# Comparing antibody variants against ribosomal protein eS17

The target is eS17, an archaeal protein of the small ribosomal subunit. The site spans helices and neighboring loops, mixing charged and hydrophobic side chains.

Target sequence: MGNIYTKDIKRIVKEIYDRYKDEIKDDYNTNKQIVIRYVDVKSKKVRNRIAGYLTRYYKIMKEKETSPAEEKEEISEEI

Starting antibody Fv: VH: QVQLQQSGPRLVRPSQTLSLTCAISGDSVRNIFLYWSWIRQSPSRGLEWLGRTNFDDTPSNDYAVSVKSRITVNPDTSRNQFTLQLNSVTPEDTALYYCARSDPVVIPPHFEYWGQGTLVTVSS VL: QSALTQPASVSGSPGQSITISCTGTSSDIGGNDYVTWYQQHPDKAPKVLLYYVSERESGVSSRFSGSKSGNTASLTISGLQAEDQADYHCSSFTSGGTFVFGGGTKLTVL

Folding the sequences together gives this model.
């Protein structure tokens, strides 16, 4: 299971963020419900992994918006 | 490049089972982030989505209500293809049958890739 | 009968704009923004033009635009060209994992 889905998960998370940013929270359980509502994937394991990645992606993007002085510390692709 | 290749035309008698295959290249039927659909087109009904399968460890397919009692769509991982079986056909099942791929992303799923179509005639 | 209602045909002259409607219910068109438009030339498979009501697929001309109001989605083609002569289909994705299509519209470019 490792990272074989990472490219697809990153793509899905970016789409969710771009469209539903105002609904996303720094809260995994809230983001699980967002994924259930908007992503047409039936596997609970996959949905939970998307939600986890979405929560981390949101936190990273939020930090970029609230800490301009730290813009020089680029976030690696491994997120 | 993703390509969907269908078999050639079919002539099927009423009450028999229609069986079609769709071979996939450039992609994998095992990809849990993709759905594989059958869609047919006739002059009287236009485009009609019939059903889809996703290679997922939670077994469920989605089928149109109009054919739900007669249809089965299955992946075939050994040949990287998926199949349609439609039981008990009638002349109303005469149509051009397409296979198609959709992506289940948050963007509404839509059919990005289509096979070339298989003409199916149901006639005695 | 198709689940979504489209006009059977529309026509226009080169350079004009035309609009094709797609009417459903609150259970499909009215319930979400999962509307897709397809173009289909003779003897070819349908090709995606717009999805999510108004998002253009890669490589699709900006002459194609989409909108939705209530239970009706609309495809507008501006600056009509001869190659726009084709069949146009709308579709909607439902929460039950099913797709519905309109009956199709034949566009004739005069």
């Amino acid at each position: 299971m490792g990272n074989i889905y990472t490219k697809d998960i990153k793509r899905i998370v970016k789409e969710i963020y771009d469209r539903y940013k105002d609904e996303i929270k720094d809260d995994y359980n809230t983001n699980k419900q967002i994924v259930i509502r908007y992503v047409d994937v039936k596997s609970k394991k996959v949905r939970n992994r998307i939600a986890g990645y979405l929560t981390r992606y949101y936190k990273i993007m939020k930090e970029k918006e609230t800490s301009p002085a730290e813009e020089k510390e680029e976030i690696s692709e491994e997120i | 490049q993703v390509q969907l290749q269908q078999s050639g035309p079919r002539l099927v008698r009423p009450s028999q089972t229609l069986s079609l295959t769709c071979a996939i290249s450039g992609d994998s039927v095992r990809n849990i982030f993709l759905y594989w659909s059958w869609i047919r087109q006739s002059p009287s009904r236009g485009l009609e989505w019939l059903g889809r399968t996703n290679f997922d460890d939670t077994p469920s397919n989605d089928y149109a209500v109009s054919v739900k009692s007669r249809i089965t769509v299955n992946p075939d991982t050994s040949r990287n293809q998926f199949t349609l079986q439609l039981n008990s056909v009638t002349p109303e099942d005469t149509a051009l049958y397409y296979c198609a791929r959709s992506d289940p992303v948050v963007i509404p799923p839509h059919f990005e890739y289509w096979g070339q179509g298989t003409l199916v005639t149901v006639s005695s | 009968q198709s689940a979504l209602t489209q006009p059977a045909s529309v026509s226009g002259s080169p350079g004009q704009s035309i609009t094709i409607s797609c009417t459903g219910t609150s259970s499909d068109i009215g319930g979400n923004d999962y509307v897709t438009w397809y173009q289909q030339h003779p003897d070819k498979a349908p090709k995606v033009l717009l999805y999510y009501v108004s998002e253009r697929e890669s490589g699709v001309s900006s002459r194609f635009s989409g909108s939705k109001s209530g239970n009706t989605a609309s495809l507008t083609i501006s600056g009509l060209q001869a190659e726009d002569q084709a069949d146009y289909h709308c579709s909607s994705f439902t929460s039950g994992g099913t797709f519905v299509f309109g009956g199709g519209t034949k566009l004739t470019v005069l």

Every structure and effect here comes from a computational prediction of the interface, not from measurement. Numbering runs sequentially along each chain, and each design is built from and compared with the incumbent, the best so far.

## Design 1

Heavy-chain V106L/I107Y, in CDR-H3, is predicted to weaken binding. In the starting antibody, V106 has no steady partner, while I107 rests against target E15. The variant cannot be placed reliably, so its contacts offer no explanation.

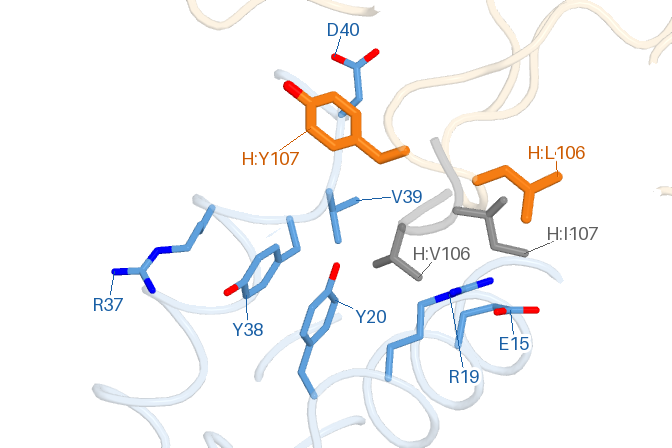
Heavy-chain V106L/I107Y overlaid on the incumbent's pose, with old side chains gray, new ones orange and target residues, including E15 and Y38, blue. The close-ups each come from a single predicted structure, whose polar contacts are dashed; the text goes by what most predictions agree on, which may be fewer bonds.

## Design 2

Heavy-chain V105L/V106N leaves computed binding about level and is not kept. V105 touches target R11 and I12, whereas leucine touches D8 and I12. The new asparagine hydrogen-bonds to target R11, but the rearrangement brings no net gain.

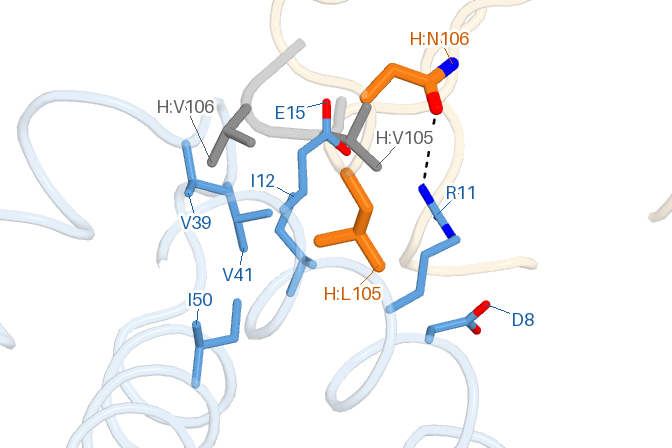
Heavy-chain V105L/V106N beside target D8, R11 and I12.

## Design 3

With heavy-chain V106N/I107K, computed binding goes down sharply, and no dependable pose emerges. Since V106N is tolerated in design 2, the lysine is the likelier culprit, even with acidic target E15 nearby.

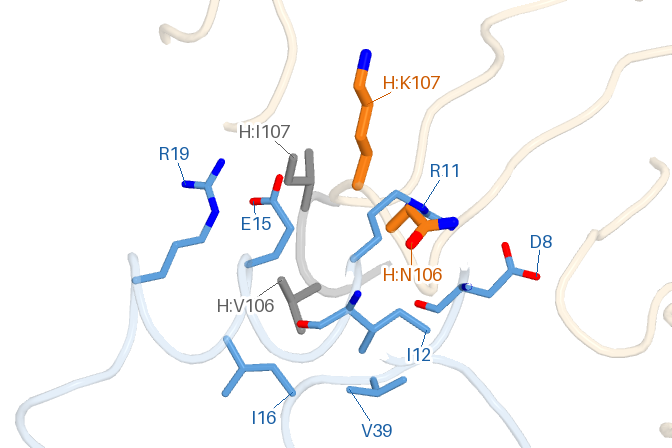
Heavy-chain V106N/I107K overlaid on the incumbent's pose near target R11, E15 and R19.

## Design 4

Heavy-chain V106I/E112G scores about the same as the incumbent, which stays. I106 reaches target I12 and E15, while position 112 has no steady contact either way. CDR-H3 gains backbone hydrogen bonds to target Y38 and D40, perhaps offset by lost packing against D40 and V41.

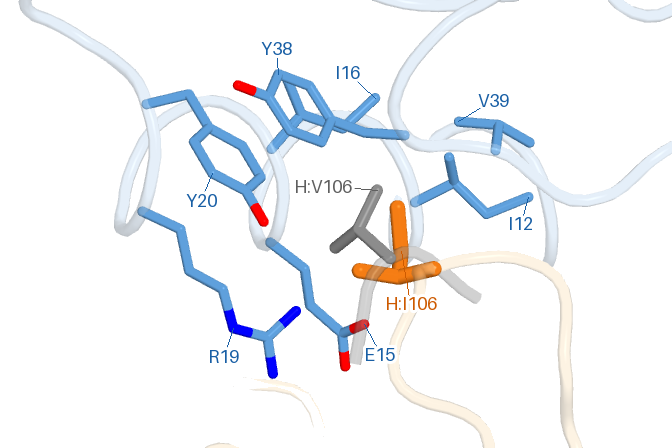
Heavy-chain V106I near target I12 and E15.

## Design 5

Heavy-chain P104T with light-chain Y34F is predicted to strengthen binding greatly, and this becomes the incumbent. Threonine keeps proline's packing against target D40 and V41 but loses the backbone hydrogen bond to D40. Light-chain Y34 only grazes target Y20 and Y38, whereas phenylalanine settles against Y38. A less constrained loop or better aromatic packing could be responsible; neither mutation is tested alone.

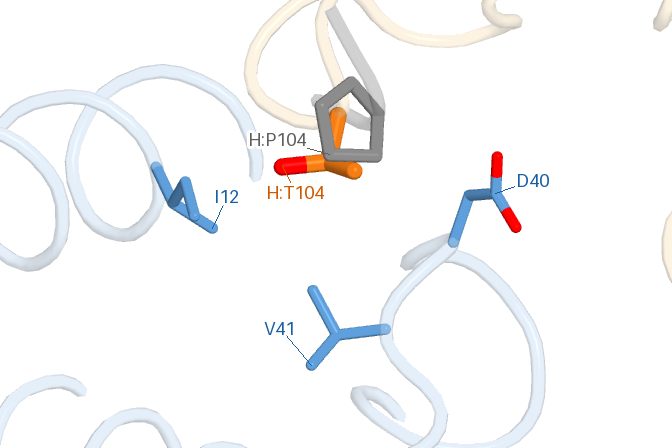
Heavy-chain P104T beside target D40 and V41.

## Design 6

Heavy-chain D56L/I107Y scores far below the incumbent. D56 only brushes target S43, and leucine adds packing there and against V46. Tyrosine, however, moves to target Y38 and D40, giving up I107's contacts with E15 and R19, including a backbone hydrogen bond to R19. Both designs containing I107Y lose ground, suggesting that the ring fits poorly.

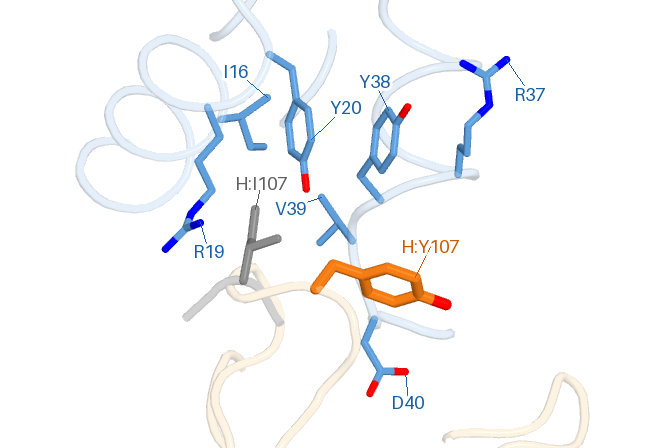
Heavy-chain I107Y among target R19, Y38 and D40.

## Design 7

Heavy-chain I32L/I107L is expected to reduce affinity. L32 keeps target Y5 and adds V46, but L107 leaves target E15 and R19 for Y38. Leucine and isoleucine are isomers, so branching may matter at position 107 as well as hydrophobicity.

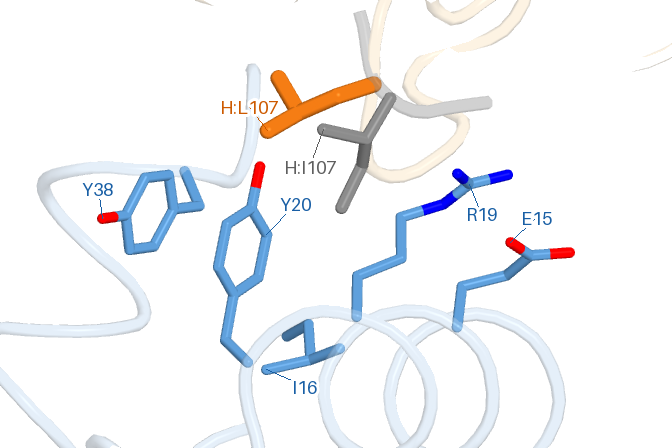
Heavy-chain I107L near target E15, R19 and Y38.

## Design 8

Heavy-chain F33I/D103E is predicted to weaken binding. E103 forms a salt bridge to target R11, where the incumbent's D103 has no steady contact. Meanwhile, I33 retains target D8 and I12 but loses the ring's contacts with Y5 and V46, which may outweigh the new charge pair.

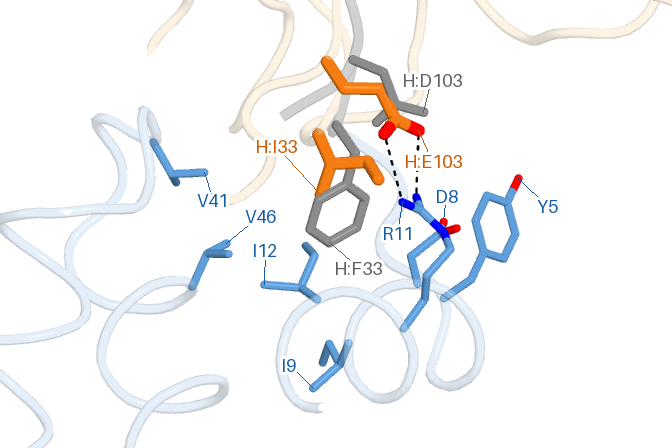
Heavy-chain F33I/D103E with target Y5, R11, I12 and V46.

## Design 9

Light-chain Y52L/F93D sends computed binding steeply down. Y52 normally lies against target R19 and Y20, hydrogen-bonding to the latter, and F93 covers target D40. The variant's pose is uncertain, but losing both rings and placing an acid near D40 are plausible costs.

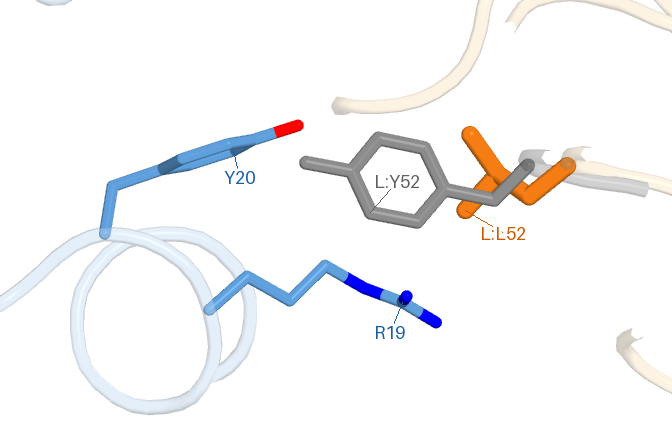
Light-chain Y52L beside target R19 and Y20.

## Design 10

Light-chain F34L/E55S scores below the incumbent. Leucine loses the packing against target Y38 and only skims Y20, while serine cannot replace glutamate's salt bridge to target R19. Either loss could account for the decline.

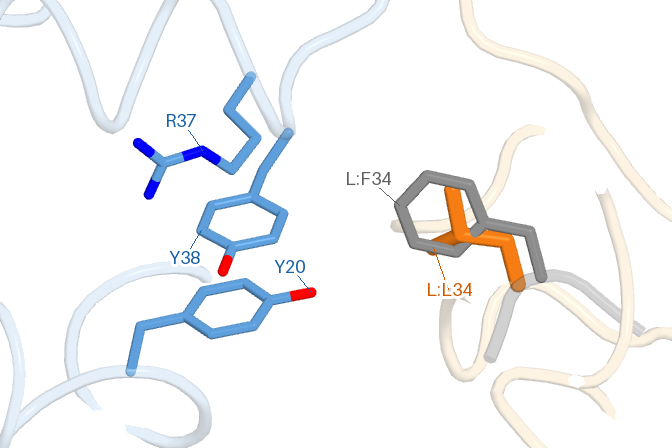
Light-chain F34L near target Y20 and Y38.

## Design 11

Heavy-chain Y35F/P109M is expected to reduce affinity substantially. Both positions still touch target D40, and F35 adds K42, so local packing does not explain the drop. Heavy-chain I107 does lose its backbone hydrogen bond to target R19, possibly because the proline helps shape CDR-H3.

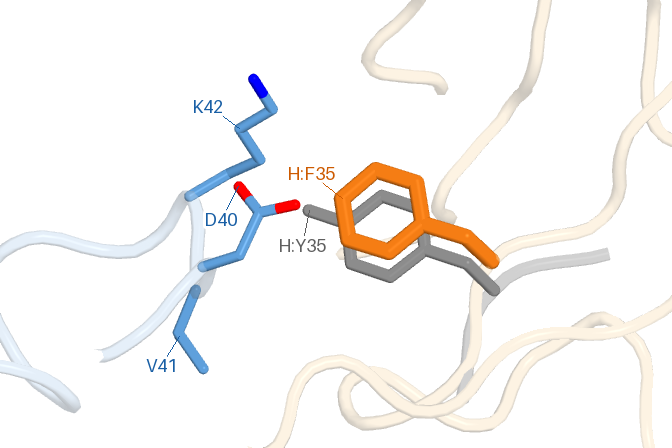
Heavy-chain Y35F beside target D40 and K42.

## Design 12

With heavy-chain F33R/I107N, computed binding goes far down. Polar side chains replace two hydrophobic ones: F33, against target Y5, D8, I12 and V46, and I107, against target E15 and R19. Lost packing is a reasonable guess, though there is no trustworthy pose to check.

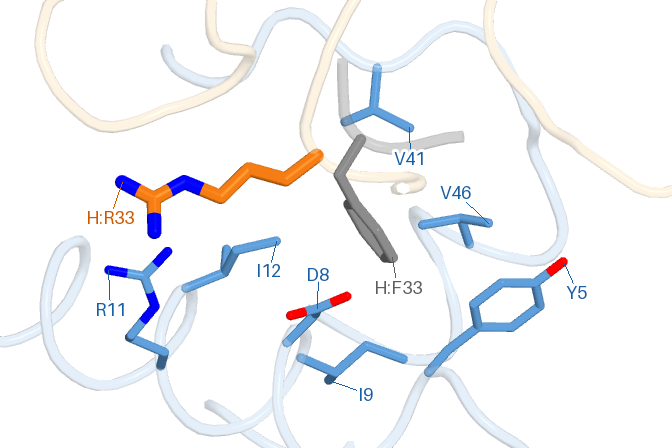
Heavy-chain F33R among target Y5, D8, I12 and V46.

## Design 13

Heavy-chain Y35K/R52K is expected to enhance affinity, and both mutations carry forward. K35 lies against target D40 as tyrosine does, and K52 preserves arginine's salt bridge to it. Extra positive charge may suit this spot, especially as heavy-chain D62 now sits close to that acid. Heavy-chain F33 also picks up target V41.

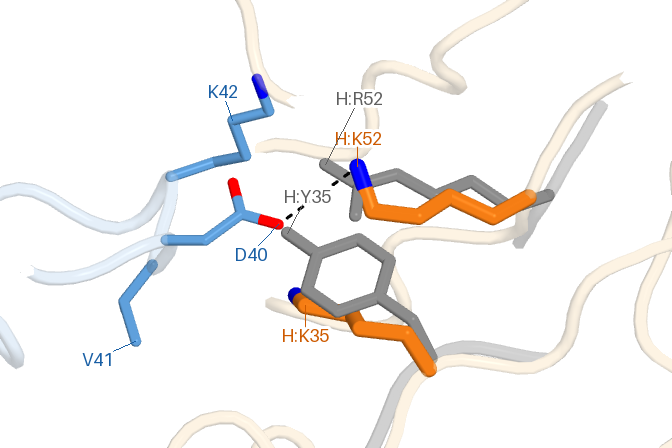
Heavy-chain Y35K/R52K around target D40, V41 and K42.

## Design 14

Heavy-chain F33R/V105W scores below the incumbent. R33 trades broad packing for a salt bridge to target D8, close to the like charge of R11. W105 keeps target D8 and I12 and exchanges R11 for I50. Elsewhere, heavy-chain I32 and I107 lose target Y5 and E15 respectively, suggesting that the disturbance spreads.

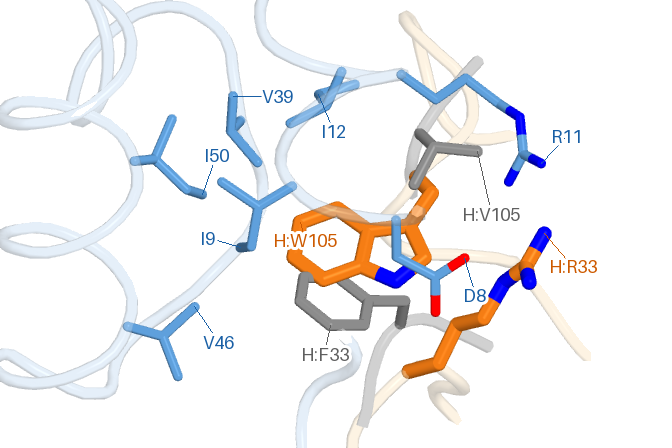
Heavy-chain F33R/V105W near target D8, R11, I12 and I50.

## Design 15

Heavy-chain K35Y with light-chain E55D is predicted to weaken binding severely. The first removes a positive charge beside target D40, and the second shortens the acid that reaches target R19. Earlier incumbents tolerate Y35, so the shorter acid or the pairing of Y35 with heavy-chain K52 may be at fault. The pose is too uncertain to decide.

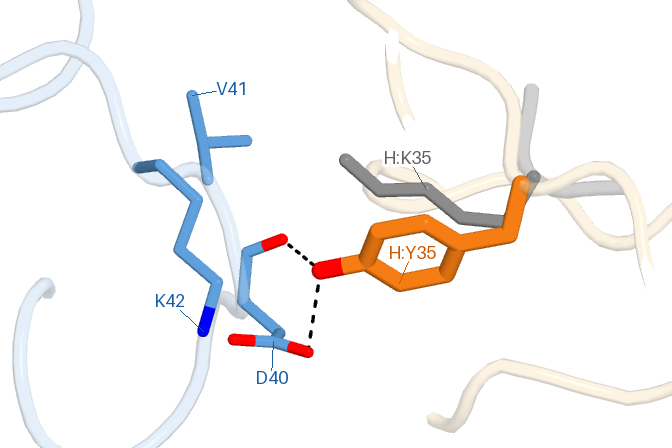
Heavy-chain K35Y beside target D40 and K42.

## Design 16

With heavy-chain D56N/V105R, computed binding goes up, and the pair is kept. Arginine preserves valine's packing against target D8, R11 and I12 and adds a salt bridge to D8, despite R11's nearby positive charge. N56 gives up the aspartate's contacts with target S43 and the K42 backbone, while heavy-chain K35 gains a salt bridge to target D40. The new charge pairs plausibly outweigh the losses, though the mutations' shares cannot be separated.

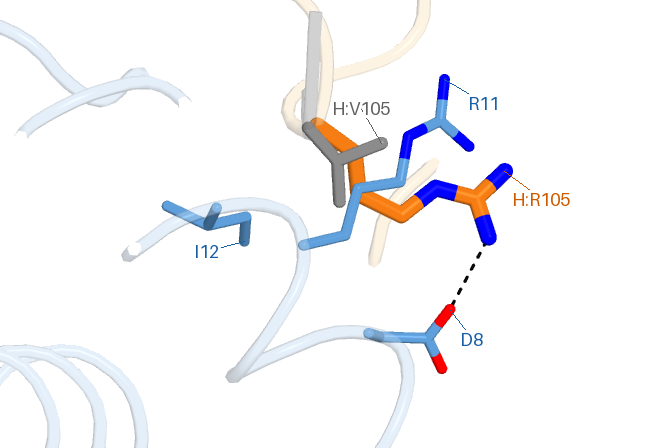
Heavy-chain V105R with target D8, R11 and I12.

## What the predictions favor

Design 16 is the overall best, with predicted binding far above the start. It carries heavy-chain Y35K/R52K/D56N/P104T/V105R and light-chain Y34F.

Final sequence: VH: QVQLQQSGPRLVRPSQTLSLTCAISGDSVRNIFLKWSWIRQSPSRGLEWLGKTNFNDTPSNDYAVSVKSRITVNPDTSRNQFTLQLNSVTPEDTALYYCARSDTRVIPPHFEYWGQGTLVTVSS VL: QSALTQPASVSGSPGQSITISCTGTSSDIGGNDFVTWYQQHPDKAPKVLLYYVSERESGVSSRFSGSKSGNTASLTISGLQAEDQADYHCSSFTSGGTFVFGGGTKLTVL

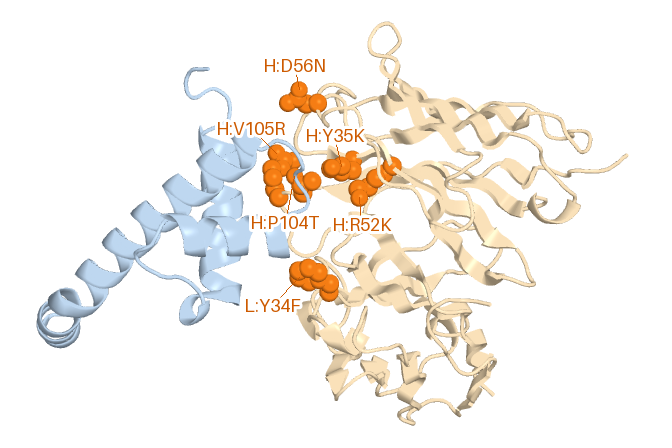
The final complex, with the target pale blue, the antibody pale orange and mutated side chains as orange spheres.

The predictions favor complementary charges: heavy-chain K35 and K52 at target D40, heavy-chain R105 at target D8, heavy-chain D62 at target K42, and light-chain E55 at target R19. For packing, they favor an aromatic at heavy-chain 33 against target Y5 and I12, threonine at heavy-chain 104 against D40 and V41, and isoleucine at heavy-chain 107 against E15 and R19. Light-chain rings at 34, 52 and 93 meet target Y38, R19 and D40 respectively.

Because mutations come in pairs, these preferences remain inferences. Still, every design replacing heavy-chain F33 or I107, or light-chain E55, scores lower. The predictions also discourage removing the light-chain rings or giving up established packing to gain a salt bridge.